Scientist: The target is an addiction module antitoxin from Pseudomonas: MVDTELGLIAGKVDLRHFELLLEGTSIRAPALIEALREHLVDGLTASEAWTKHGVNMSQFSRRLDVIRAEHRRAATLSEFYPKR

The starting design is a 94-residue minibinder: SLITIPEIIAQIERYVAQQPDKKVYQKVLDHMKRPFELFAEDGKTEFTKEEHRQVMENFIEGAEQGLEAKGISDDDAEFNAALINTAKGMIAAQ

Predicted complex (target, then binder):
Amino acid sequence: MVDTELGLIAGKVDLRHFELLLEGTSIRAPALIEALREHLVDGLTASEAWTKHGVNMSQFSRRLDVIRAEHRRAATLSEFYPKR
Amino acid sequence: SLITIPEIIAQIERYVAQQPDKKVYQKVLDHMKRPFELFAEDGKTEFTKEEHRQVMENFIEGAEQGLEAKGISDDDAEFNAALINTAKGMIAAQ
């Protein structure tokens, strides 16, 4: 997987990465979490994921944006945690 | 006949431009664009009349869920009401 723009590429997000991002949010609804996981980690298209889990389209897109915002925050914070 | 994502967004933009509450309706426009960006990423850029109606009904359902949230702020209530109005306007324009 290559993240060339600091974005989260659907189907290319590591499961542990997703779990860590999720912990930084207030997202708790199980069906929504599963839809987001299947989209970001497993690579279902967004509409397949929200339809499969019976999640409202606009709520899915809103929560996906929350996860993407947490990713950007974490990427910015990483400047203060140099590796090695 | 099919309607494209740019045509759908233009319809929403025209509706929003007519509203006196510019701040809240700009937020509605920004919000409604996001699912269409996801549809485009999925390869779906054209909608039948029925698909367009279903998408707008999904916006209404989501906004109604938001209005029932415990402790909803006045701003969030205003946003969700404006979202409902906009989506109903799109359905009525079909």

How does it sit on the target?

Colleague: The structures and binding effects here are all predictions, not measurements. On binder helix 2, Arg34 forms a salt bridge with target Asp65, and Asp42 hydrogen-bonds to target Ala46 and Ser47. Between them, Pro35, Leu38 and Phe39 cover target Ala46, Trp50, Met57, Phe60, Ser61 and Leu64. On binder helix 3, Val55, Asn58 and Phe59 gather around target Met57, while the backbones of Asn58 and Gly62 hydrogen-bond to target Asn56 and Gln59, respectively.

Scientist: Tell me if the binder mutation Glu37→Ala compromises binding.

Colleague: No, predicted binding is intact. Neither side chain at this helix 2 position steadily touches the target. A few contacts slip elsewhere, including binder Phe39 against target Met57, without evident cost. The starting design stays.

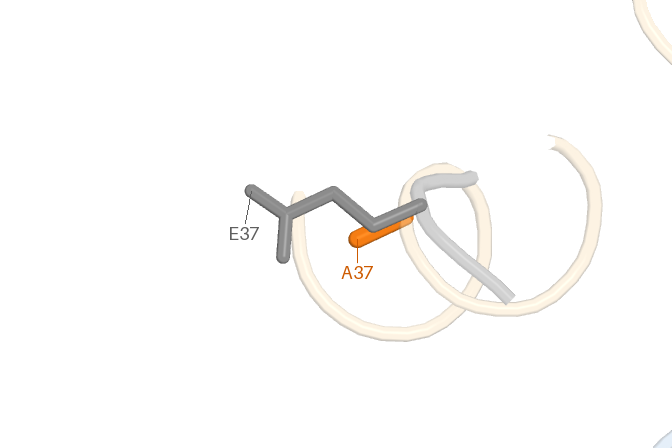
Glu37→Ala, with the old side chain gray and the new one orange; target residues, blue in close-ups, are too distant to appear. These views use one predicted model apiece and draw its polar contacts as dashes; only those that persist from model to model count as bonds in the text.

Scientist: In what direction, if any, would His31→Ile + Gly62→Thr move binding?

Colleague: Downward, in the prediction. Binder His31 only grazes target Ser58, while Gly62 brings its backbone up to target Gln59. The new design cannot be placed reliably. A branched threonine may crowd that close approach, but neither mutation is isolated.

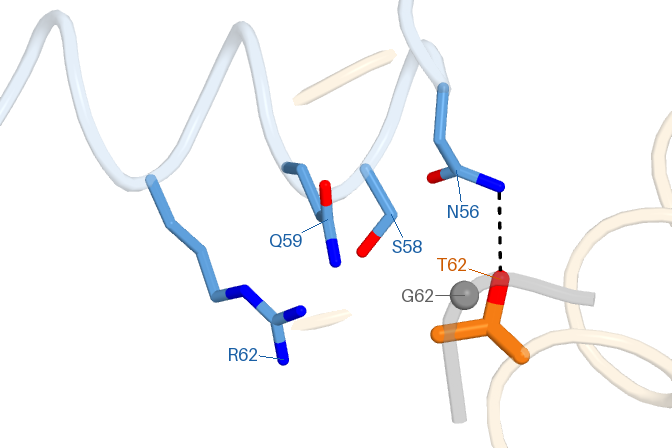
Gly62→Thr beside target Asn56, Ser58, Gln59 and Arg62.

Scientist: What is the expected outcome of Lys23→Glu + Ala69→Gly?

Colleague: Likely comparable to the start, so neither is kept. These binder positions, in helix 2 and a loop, have no lasting target contact before or after.

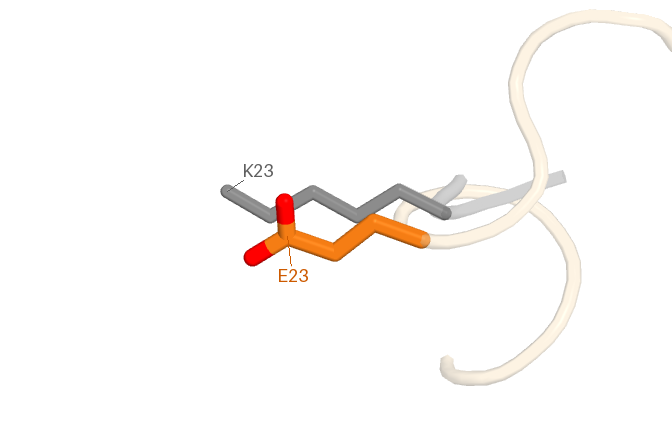
Lys23→Glu, with no target residue near enough to draw.

Scientist: Is Arg34→Gln + Phe39→Glu harmful or helpful to the complex?

Colleague: Very harmful, as modelled, and no dependable binding arrangement emerges. Glutamine lacks the charge that pairs with target Asp65, and glutamate puts a charge where an aromatic ring lay against target Trp50 and Met57. Either could be costly.

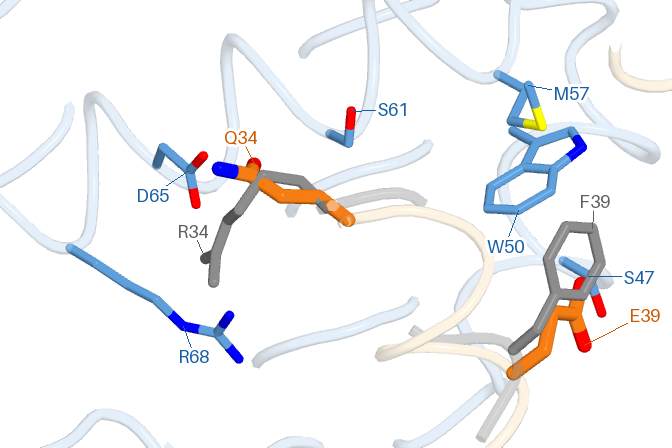
Arg34→Gln + Phe39→Glu laid onto the earlier pose, near target Trp50, Met57 and Asp65.

Scientist: Should Asp42→Ala + Gln65→Thr be considered a downgrade?

Colleague: Yes, a predicted downgrade, with its placement uncertain. Alanine cannot make the side-chain hydrogen bonds that binder Asp42 offers target Ala46 and Ser47. Binder Gln65 merely brushes target Asn56 and Gln59, so I suspect the alanine, without proof.

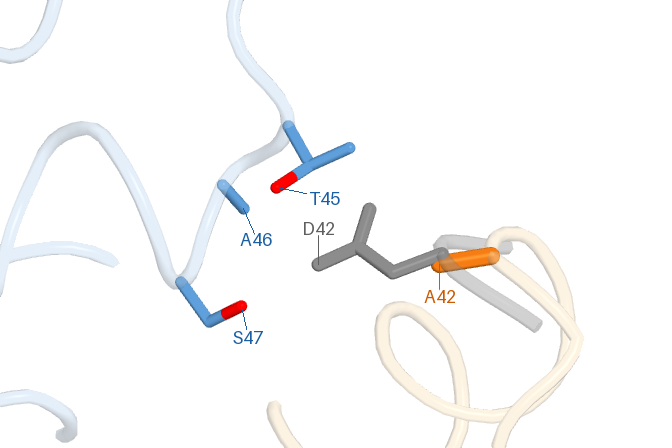
Asp42→Ala laid onto the earlier pose, beside target Thr45, Ala46 and Ser47.

Scientist: Does Leu38→Lys improve binding over the best design so far?

Colleague: No, predicted binding declines sharply. The leucine nestles among target Ala46, Phe60, Ser61 and Leu64, while the lysine design finds no convincing fit. Burying a charge in this mostly nonpolar patch is probably expensive.

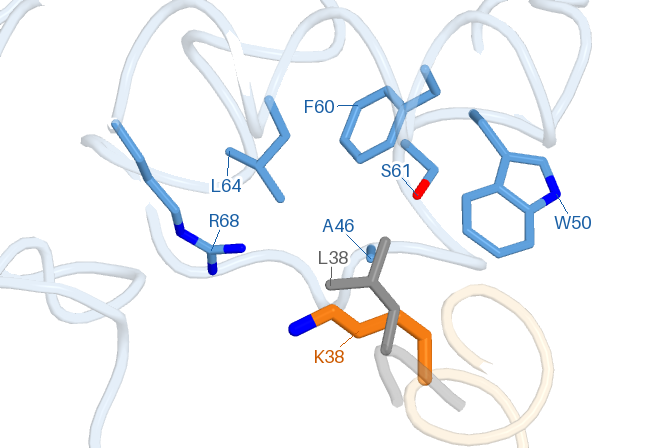
Leu38→Lys among target Ala46, Trp50, Phe60, Ser61, Leu64 and Arg68.

Scientist: Tell me if Asn58→Gln compromises binding.

Colleague: It doesn't; it strengthens predicted binding. This helix 3 residue keeps its backbone bond to target Asn56 and its packing against target Met57, and adds a hydrogen bond to that methionine's backbone. The extra methylene plausibly gives the amide the reach it needs. Binder His31 also gains a hydrogen bond to target Ser58. This becomes the best design so far.

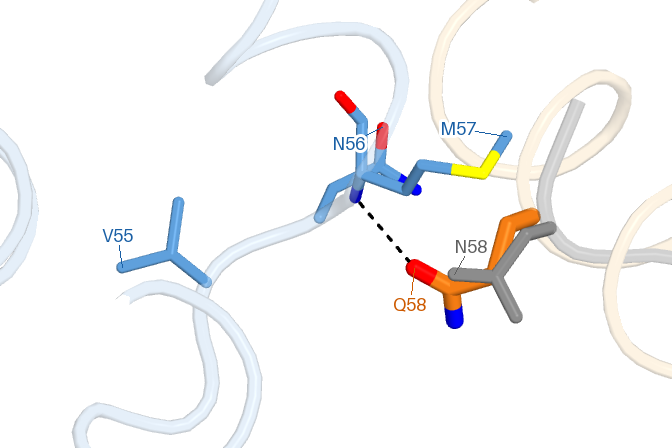
Asn58→Gln beside target Val55, Asn56 and Met57.

Scientist: From there, which way would Gly62→Gln move binding, if at all?

Colleague: Steeply downward, by prediction. Glutamine touches and hydrogen-bonds to target Ser58, but the backbone bond to target Gln59 disappears. I infer that having no side chain lets the binder's helix approach closely, which is worth more than the new contacts.

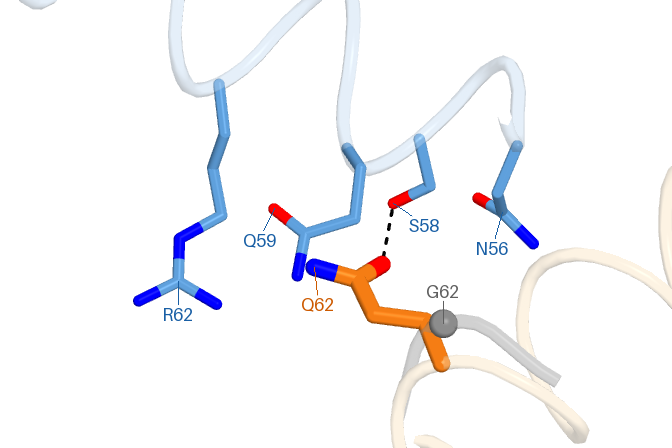
Gly62→Gln with target Asn56, Ser58, Gln59 and Arg62.

Scientist: Give me the expected outcome of Pro35→Tyr + Leu38→Ile.

Colleague: Likely much impaired. Tyrosine keeps proline's contacts with target Met57 and Ser61 and adds Ser58. Isoleucine retains only target Trp50, giving up Ala46, Phe60, Ser61 and Leu64. Binder Glu61 gains a hydrogen bond to target Asn56, but binder His31 and Phe59 lose their hold on target Ser58. The bulky ring, isoleucine's different branching, or both may unseat helix 2.

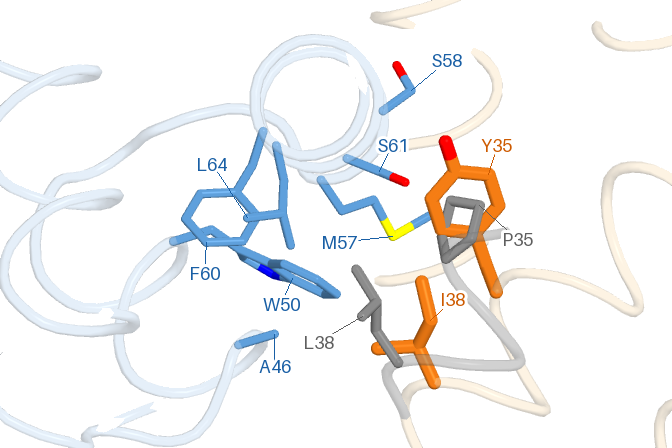
Pro35→Tyr + Leu38→Ile facing target Ala46, Trp50, Met57, Ser58, Phe60, Ser61 and Leu64.

Scientist: With binder Gln58 in place, is Leu38→Lys harmful or helpful?

Colleague: Very harmful, as computed. Lysine still reaches target Ala46 and Leu64, but loses Trp50, Phe60 and Ser61, and its positive charge lies near target Arg68. Repulsion probably compounds the poorer packing.

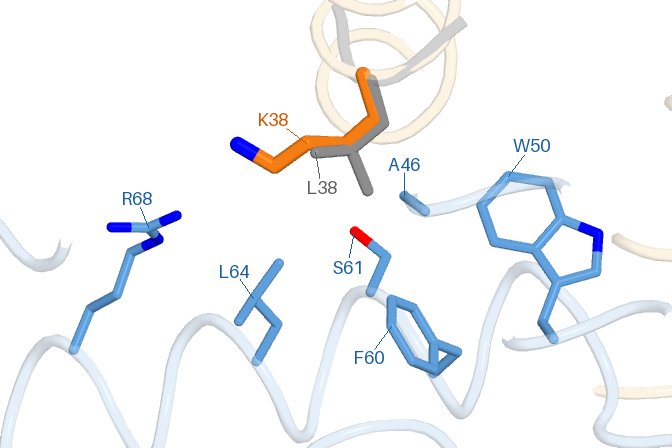
Leu38→Lys with target Ala46, Trp50, Phe60, Ser61, Leu64 and Arg68.

Scientist: Is Asp42→Gln + Asp76→Glu a downgrade from the best design so far?

Colleague: No, a predicted upgrade, and both carry forward. Like the aspartate, binder Gln42 rests against target Thr45 and hydrogen-bonds to the target's Ala46 and Ser47 backbone and to Ser47 itself. On binder helix 4, Asp76 has no steady partner, whereas the longer Glu76 forms a salt bridge with target Arg62. Binder Leu38 loses touch with target Ser61. The bridge is a tempting explanation, but either mutation could contribute.

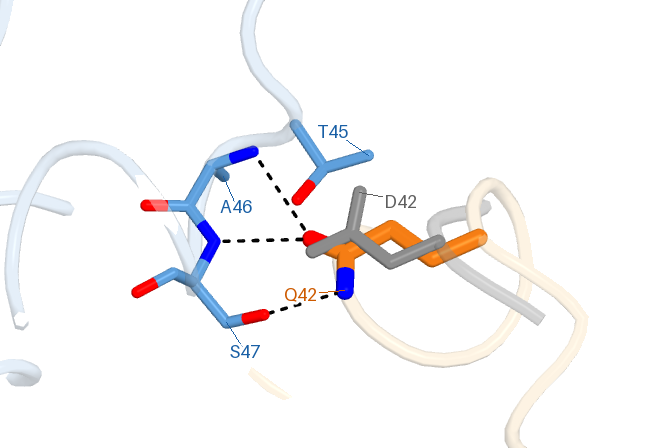
Asp42→Gln beside target Thr45, Ala46 and Ser47.

Scientist: Does Gln42→Trp improve on that design?

Colleague: No, predicted binding falls a long way, and the complex has no trustworthy arrangement. Tryptophan cannot accept hydrogen bonds as glutamine does, and is probably too bulky beside target Thr45, Ala46 and Ser47.

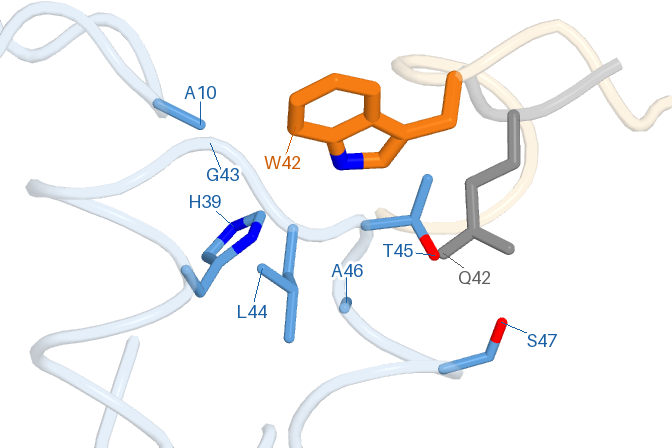
Gln42→Trp with target residues including Leu44, Thr45, Ala46 and Ser47.

Scientist: Tell me if Gln42→Asp + Glu61→Ala compromises binding.

Colleague: Yes, predicted binding is compromised. Aspartate keeps the contact with target Thr45 and a hydrogen bond to Ser47, but loses the bonds to the target backbone. Binder position 61 only skims target Asn56 either way, and binder Leu38 regains target Ser61. This hints that glutamine holds the backbone more dependably, though aspartate makes those bonds in the starting design and the alanine may matter too.

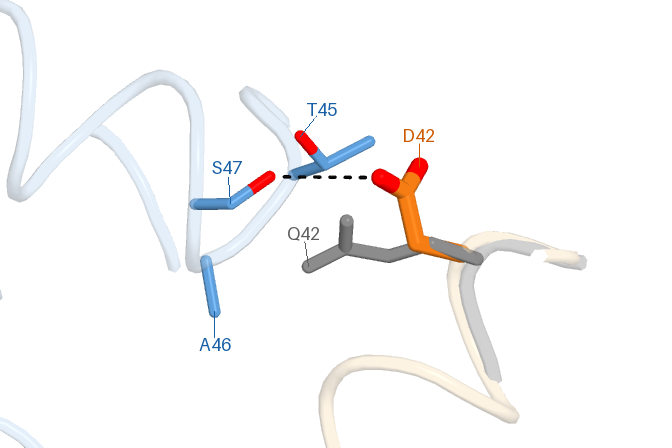
Gln42→Asp beside target Thr45, Ala46 and Ser47.

Scientist: In what direction, if any, would Gln58→Asp + Leu83→Tyr move binding?

Colleague: Far downward, as modelled, leaving the binder's position unresolved. Aspartate is shorter and charged, and lacks the amide that can donate a hydrogen bond to the target's Met57 backbone. Leu83, on binder helix 4, only just reaches target Ser58, where tyrosine might crowd. The two effects cannot be separated.

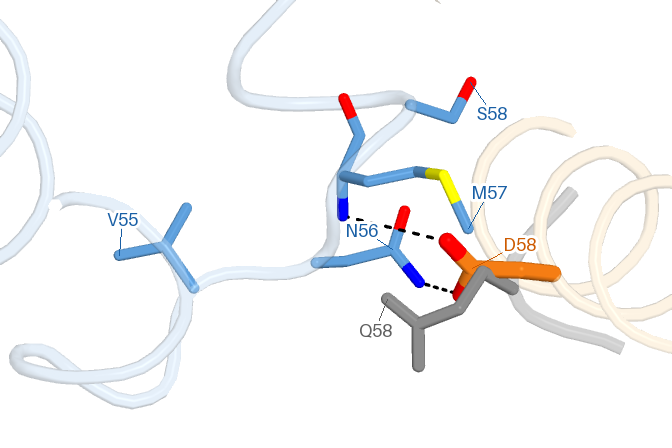
Gln58→Asp near target Val55, Asn56, Met57 and Ser58.

Scientist: What should I expect from Asn80→Glu?

Colleague: Likely improved binding, and the mutation is kept. On binder helix 4, asparagine scarcely meets target Arg62, while glutamate forms a salt bridge with it. Binder Glu76 gives up its own bridge, so the arginine changes partners. Position 80 may simply offer better geometry.

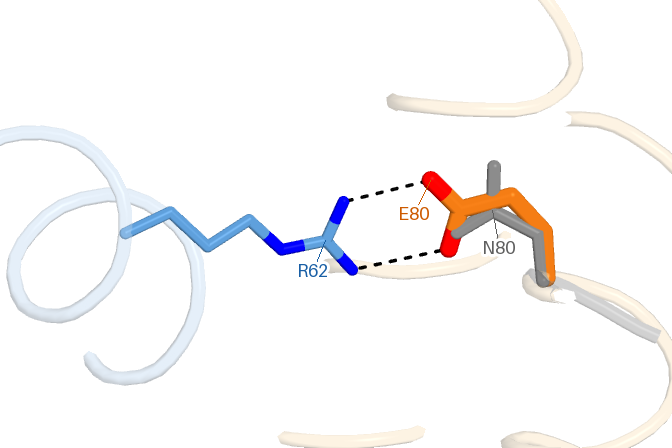
Asn80→Glu beside target Arg62.

Scientist: Is Phe59→Leu + Gly62→Tyr harmful or helpful?

Colleague: Very harmful, in the prediction, with no credible docked structure. Leucine replaces the ring lying against target Met57 and Ser58, and tyrosine adds bulk where the binder backbone meets target Gln59. Crowding would fit the other replacements of binder Gly62, although losing the phenylalanine may also hurt.

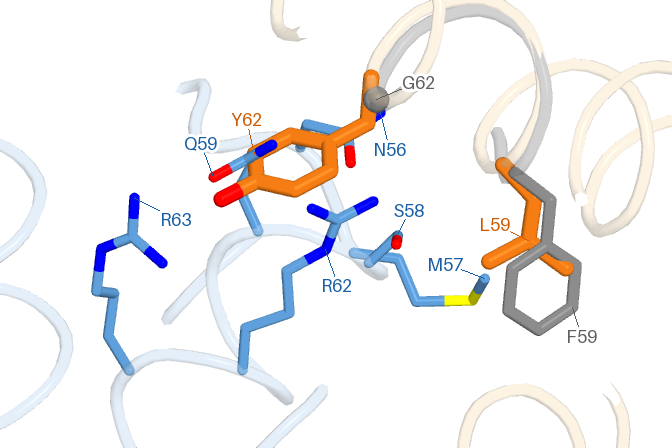
Phe59→Leu + Gly62→Tyr laid onto the earlier pose, near target Asn56, Met57, Ser58, Gln59 and Arg62.

Scientist: Which design is best overall?

Colleague: The one carrying Asp42→Gln + Asn58→Gln + Asp76→Glu + Asn80→Glu. It is predicted to bind far better than the start, with a confidently modelled interface: SLITIPEIIAQIERYVAQQPDKKVYQKVLDHMKRPFELFAEQGKTEFTKEEHRQVMEQFIEGAEQGLEAKGISDDEAEFEAALINTAKGMIAAQ

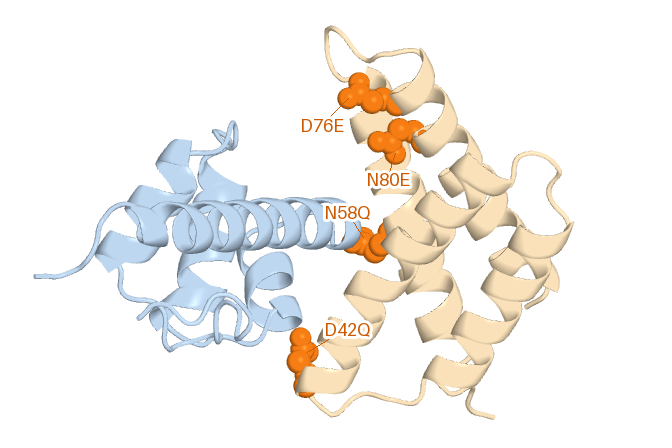
The final complex, with the target pale blue, the binder pale orange and side chains that differ from the start as orange spheres.

Scientist: So what does this target want from a binder?

Colleague: The predictions favor a nonpolar center, with binder Leu38 against target Ala46 and Leu64, and binder Pro35, Phe39, Val55 and Phe59 around target Met57. They favor glutamine at binder position 58, and more tentatively at 42, to hydrogen-bond to the target backbone, with binder His31 bonding to target Ser58. At the edges they favor opposite charges: binder Arg34 for target Asp65, and a helix 4 glutamate, preferably including position 80, for target Arg62.

On the binder, they favor keeping glycine at 62 and avoiding lysine at 38 or tryptophan at 42. Paired mutations also caution, less conclusively, against acids at 39 or 58 and a large ring at 35. The changes away from the interface, at 23, 37 and 69, make little predicted difference.